# Reading the interface of a minibinder for coenzyme PQQ synthesis D

The target is coenzyme PQQ synthesis D from Thermodesulfobacteriota, or possibly one domain of it. The site centres on an exposed strand bearing several charged side chains, with hydrophobic and aromatic patches on nearby helices.

Target sequence: MSWFSKRPPQPTIPRSEALNMVPVRNSGVQATSTPDGLVRLAYPLAIKPWFGRLAEKVNLWDQRPMIKRLELDEMGSFVWDRIDGQRSVRRIAGEFAAHYGLQPREAELSVTAFIKTIGQRGLIGLR

The binder has 82 residues, forming three helices and a short strand.

Starting sequence: NEFLRRFERLKPEFEEYLKRVRKREEERFKKLSNPEKSVRPSPSDIVQDALIEFFKERGLKDPELFWALLDYFEKKVEEEEQ

Every structure here, and every verdict on whether binding rises, falls or holds, is computed rather than measured.

At the start, binder S38, R40 and S42 make backbone hydrogen bonds with target D73, E71 and R69, respectively. Binder V39 rests against target L70, L72, F114 and R121, while the binder's second and third helices cover target W50, F51, W61 and M66. All substitutions are in the binder, and each trial starts from the best design so far.

## Trial 1: F66Y/D71A

In helix 3, F66 sits against target F51, W61 and M66, and D71 forms a salt bridge with target R64. Predicted binding after F66Y/D71A is greatly reduced, so the starting design stays.

The variant cannot be placed reliably on the target. A hydroxyl in a hydrophobic patch and the loss of a charge pair are both plausible costs, but this trial cannot separate them.

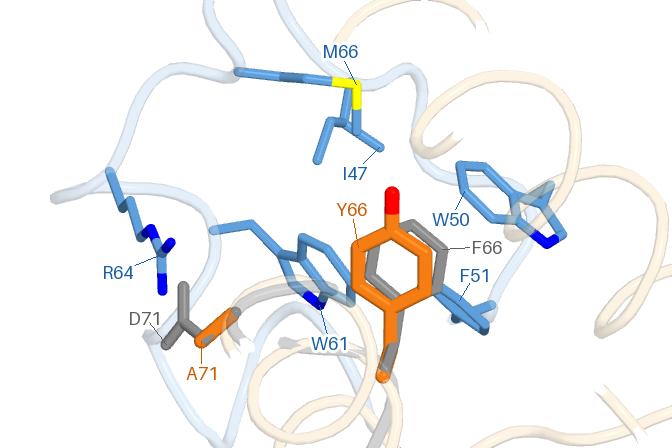
F66Y/D71A is laid onto the earlier pose, with old side chains gray, new ones orange, and target I47, W50, F51, W61, R64 and M66 blue. Throughout, dashed lines are the polar contacts of just the one model drawn; the text goes by what most predictions agree on, which may be fewer bonds.

## Trial 2: P43R

P43, in helix 2, has no lasting contact with the target. All told, the P43R variant is predicted to bind more strongly, and it becomes the best design so far.

The arginine finds no steady partner either, though binder K61 now meets target L54. The benefit may be indirect, perhaps because replacing a rigid proline lets the helix settle differently.

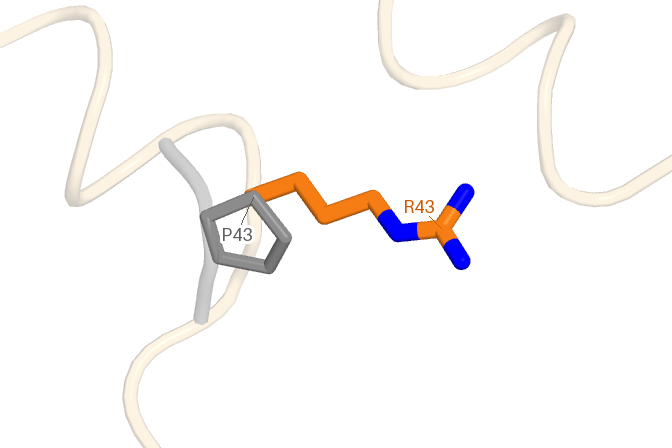
P43R is shown with no target residue close enough to draw.

## Trial 3: E53L

E53, further along helix 2, also lacks a steady target partner. When E53L is introduced, modelled binding is weakened, and the glutamate stays.

The leucine does not engage the target. Elsewhere, binder S42 meets target E71 and binder E74 pairs with target R69, while binder E81 approaches the like-charged target E71. That repulsion or an exposed hydrophobic side chain could hurt, but the contacts give no clear explanation.

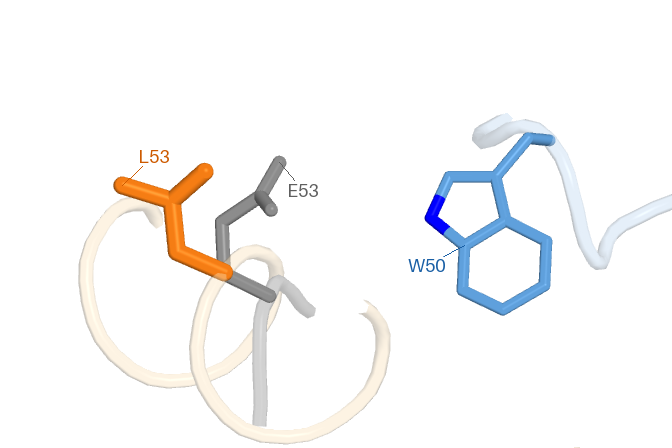
E53L is shown with target W50.

## Trial 4: S38W

S38, in the loop before the binder's strand, hydrogen bonds to target D73 through backbone and side chain, and touches target F114. Put simply, S38W is expected to leave the binder sticking about as before, and it is not adopted here.

Tryptophan keeps the backbone bond and spreads across target D73, M75, G76, F96, S110 and F114. The added burial may be offset by losing the serine's hydrogen bond and the contact between binder V39 and target R121.

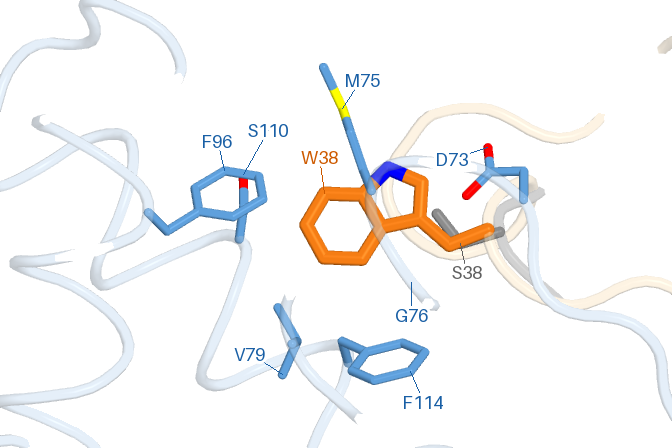
S38W is shown among target D73, M75, G76, V79, F96, S110 and F114.

## Trial 5: S44A

Consider S44A, at a helix 2 position that only grazes target R69. Relative to the best design so far, predicted affinity is raised, and S44A is carried forward with P43R.

Alanine also just brushes R69, but binder S42 gains contact with target E71, and binder E74 and E81 form salt bridges with target R69 and R40, respectively. Alanine favors helices more than serine does, so it may steady this part of the binder.

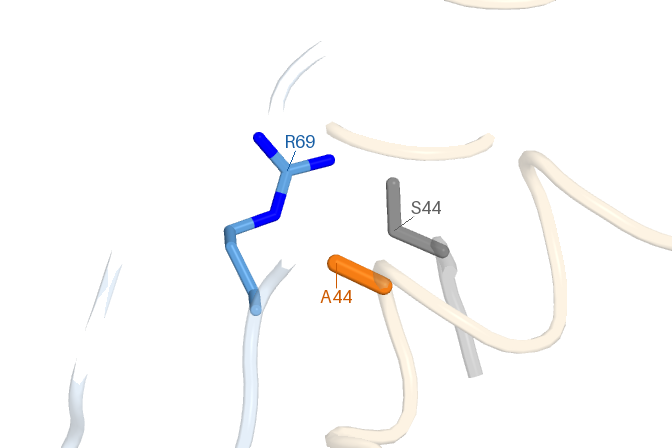
S44A is shown beside target R69.

## Trial 6: S38W/D45Q

In the current design, S38 hydrogen bonds to target W3 and D73 and touches F114. D45, in helix 2, makes a salt bridge with target K68 and a hydrogen bond to the target's R69 backbone. Computed binding after S38W/D45Q is improved, and both substitutions are kept.

W38 again covers the target surface around M75, F96 and F114. Q45 preserves the bond to R69 and still lies against K68 and R69, although target K68 loses its salt bridges to binder positions 45 and 49. S38W was neutral before S44A arrived, so the gain could come from glutamine or from the combination.

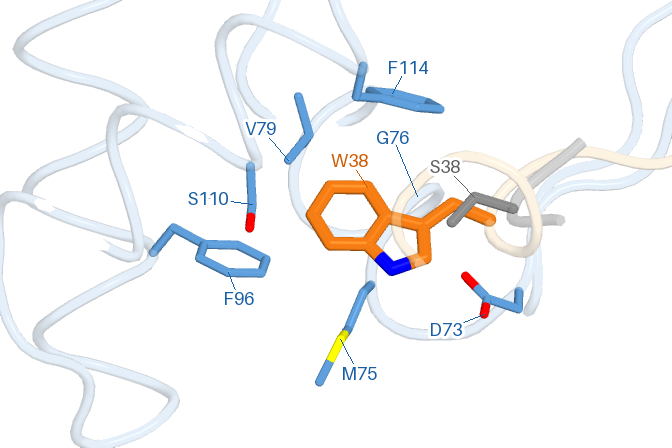
S38W is shown with target D73, M75, G76, V79, F96, S110 and F114.

## Trial 7: K37R

Loop residue K37 makes only glancing contact with target D73. Overall, the K37R variant is predicted to bind no differently and is set aside.

Arginine is just as peripheral, which probably explains why exchanging one positive side chain for another matters little.

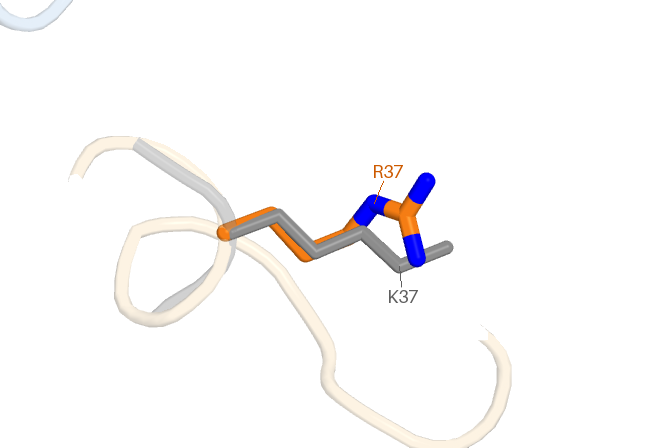
K37R is shown with no target residue within drawing range.

## Trial 8: E36D/E64K

Loop residue E36 has no steady partner, and E64 in helix 3 skims target L60. With E36D/E64K introduced, modelled binding is essentially unchanged, and neither is kept.

D36 brushes target T117, while K64 has no lasting contact. Both seem too marginal for a shorter side chain or a reversed charge to register.

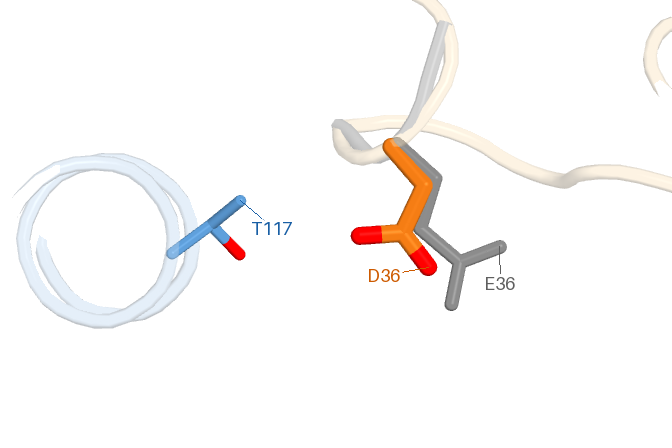
E36D is shown near target T117.

## Trial 9: K37R/E64K

K37 and E64 lightly touch target D73 and L60, respectively. In short, K37R/E64K is expected to leave the binder holding on as before, so the design does not change.

R37 still grazes D73, K64 stays unengaged, and binder F66 loses contact with target M66. Pairing these peripheral substitutions reveals no hidden benefit.

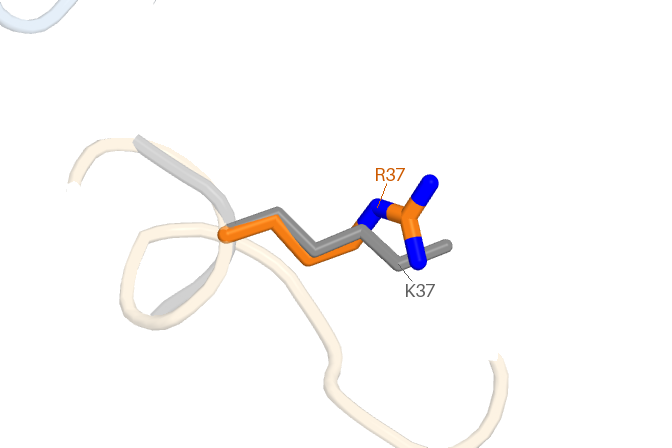
K37R is shown without target residues, as none is near enough.

## Trial 10: W38L/E74S

Consider W38L/E74S. W38 covers the target patch around M75, F96 and F114, and E74 in helix 3 pairs with target R69. Predicted affinity is sharply lowered, and both substitutions are discarded.

Leucine keeps the backbone bond to target D73 and touches target W3 and F114, but no longer reaches M75, G76, F96 or S110. S74 loses the salt bridge, and binder P35 and V39 lose packing against target F114. Reduced burial and the missing charge pair may both contribute.

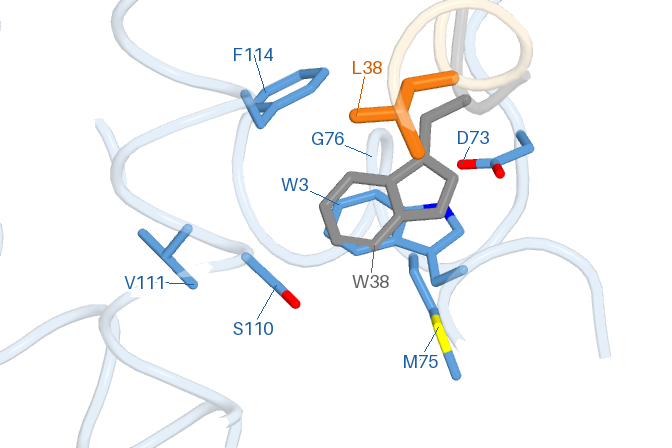
W38L is shown among target W3, D73, M75, G76, S110, V111 and F114.

## Trial 11: E64K

E64, at the fringe of target L60, is now changed alone. Predicted binding after E64K is about the same, and glutamate is retained.

Lysine again finds no steady partner, supporting the idea that charge here is unimportant.

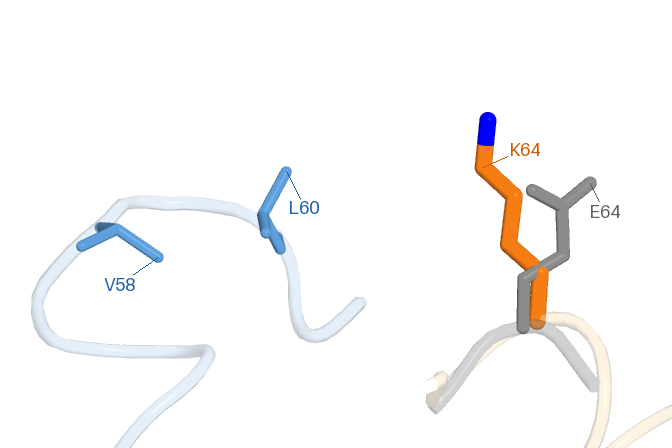
E64K is shown near target V58 and L60.

## Trial 12: K76E

K76 lies in helix 3 without a regular target contact. All told, the K76E variant is computed to bind no differently and is not kept.

Glutamate is equally unengaged, so the target probably senses little of the charge reversal.

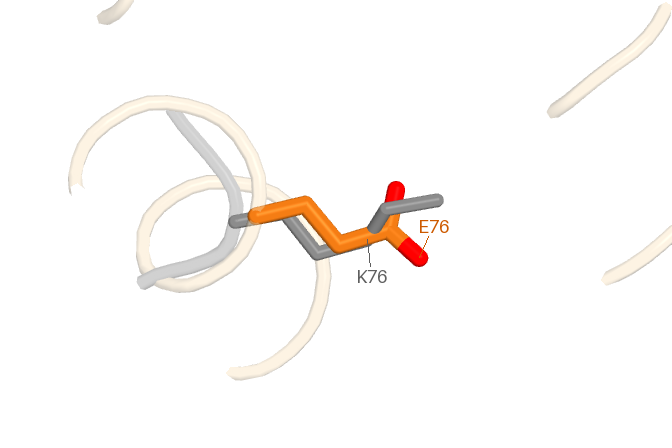
K76E is shown with no target residue near enough to include.

## Trial 13: R28K

R28, in helix 1, makes no sustained contact with the target. When R28K is introduced, predicted binding is essentially unchanged, and arginine stays.

Lysine preserves the charge and likewise has no partner, so there is presumably little to disturb.

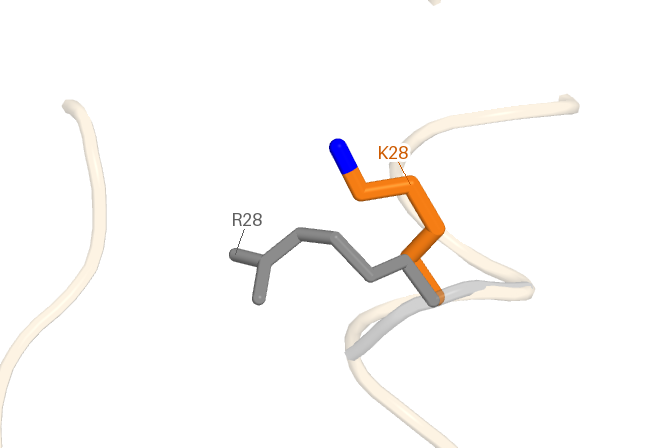
R28K is shown with the target too distant to draw.

## Trial 14: L70W

Binder L70, in helix 3, just reaches target R64. Put simply, L70W leaves the modelled grip much as it was and is not carried forward.

Tryptophan only skims target R64 and R69. Binder I52 gains contact with target W50, while binder V39 loses target R121. Extra bulk apparently offers little without a snug place to sit.

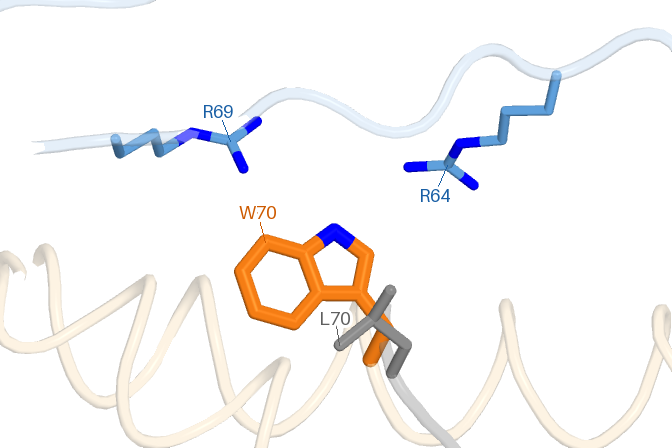
L70W is shown beside target R64 and R69.

## Trial 15: P41E/L60H

Take P41E/L60H. P41, in the binder's strand, grazes target R69 and L70, and binder loop residue L60 brushes target W50. Predicted affinity is lowered, so the pair is dropped.

E41 forms salt bridges with target K68 and R121 and rests on target L70, while H60 has no steady contact. The new charge pairs may fail to repay the loss of proline's backbone restraint or of the hydrophobic leucine.

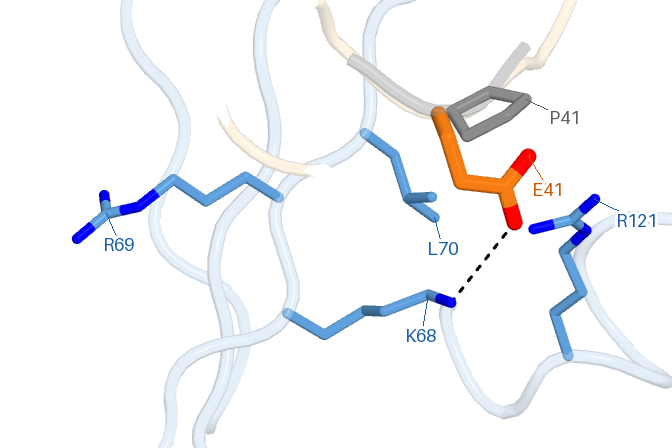
P41E is shown with target K68, R69, L70 and R121.

## Trial 16: P41D/W67Y

P41 lightly touches the target strand, while W67 in helix 3 lies against target W61, R64 and M66. Computed binding after P41D/W67Y is reduced, and neither is adopted.

D41 pairs with target K68. Y67 touches target R64 and hydrogen bonds to its backbone, but gives up W61 and M66. Binder L32 also gains contacts around target M75 and F96. The smaller ring may be the cost, though proline removal is shared with the previous trial and is also suspect.

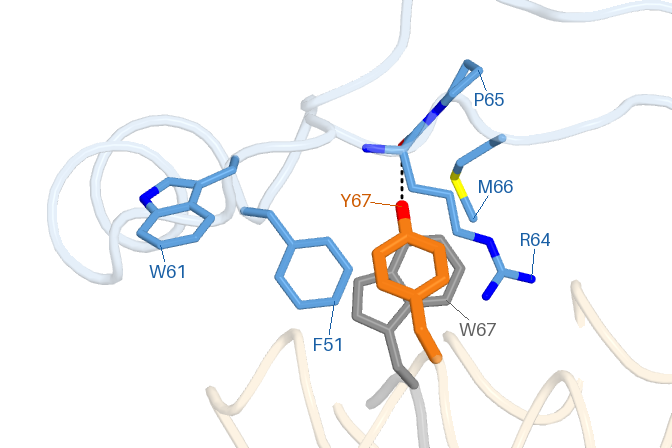
W67Y is shown among target F51, W61, R64, P65 and M66.

## Trial 17: K37E/D71E

K37 sits at the edge of target D73, and binder D71 forms a salt bridge with target R64. Overall, the K37E/D71E variant is predicted to bind far more weakly and is rejected.

The glutamate at binder position 71 loses the bridge despite keeping its charge, suggesting that side-chain length matters. Binder S42 also loses contact with target E71. E37 puts a negative charge near target D73, so either substitution could be responsible.

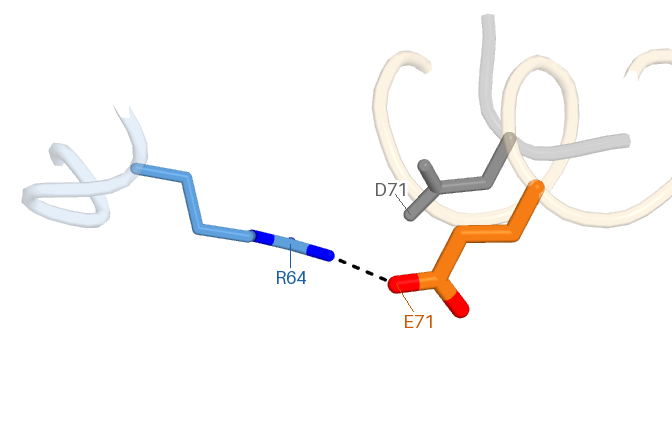
D71E is shown with target R64.

## Trial 18: K61E

Binder loop residue K61 now only brushes target L54. When K61E is introduced, expected binding is essentially unchanged, and lysine remains.

Glutamate rests against L54 and binder I52 meets target F51, while binder V39 loses target R121. These small shifts may cancel.

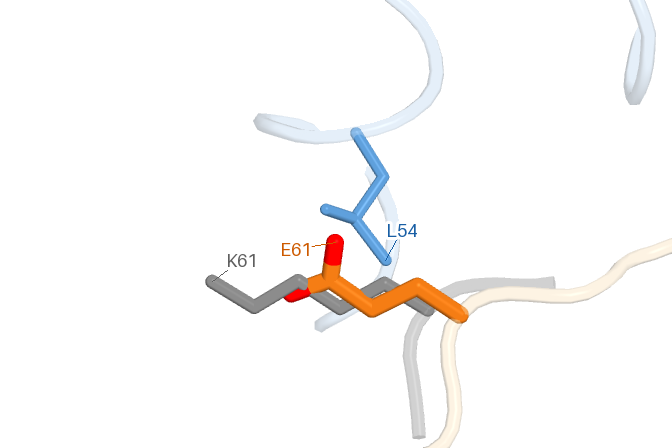
K61E is shown beside target L54.

## The resulting design and what this target wants

The best design overall comes from trial 6 and carries S38W/P43R/S44A/D45Q. It is predicted to bind far better than the start, with a confidently modelled interface.

Final sequence: NEFLRRFERLKPEFEEYLKRVRKREEERFKKLSNPEKWVRPSRAQIVQDALIEFFKERGLKDPELFWALLDYFEKKVEEEEQ

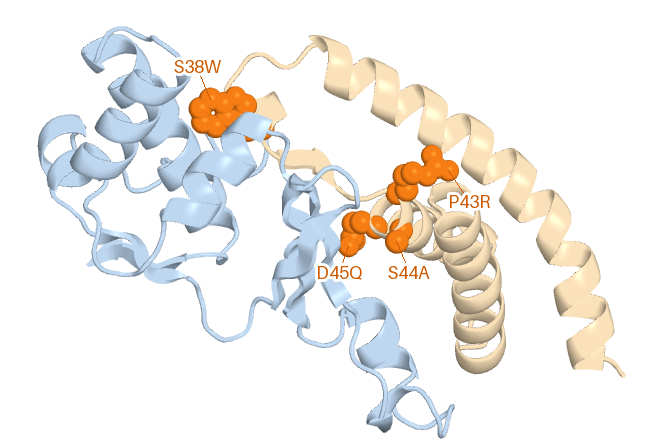
The whole final complex shows the target pale blue, the binder pale orange, and the S38W/P43R/S44A/D45Q side chains as orange spheres.

The predictions favor a binder whose backbone at positions 38, 40 and 42 pairs with target D73, E71 and R69. Glutamines at binder positions 45 and 48 extend that network to the backbone of target R69 and I67.

They also favor hydrophobic cover on both sides. Binder P35, W38 and V39 surround target F114, with the large ring at 38 reaching target M75 and F96. Binder I52, F66 and W67 cover the target's F51, W61 and M66 patch. Acidic binder residues D71, E74 and E81 meet target R64, R69 and R40, respectively. Arginine at binder position 43 and alanine at 44 each help, apparently indirectly.

The models argue against leucine at binder position 53. They also disfavor variants that alter binder D71, replace P41, shrink W38 while removing the charge at 74, or put tyrosine at 66 or 67, although that evidence all comes from paired substitutions. Charge reversals at binder positions 61, 64 and 76 are tolerated but bring no predicted gain.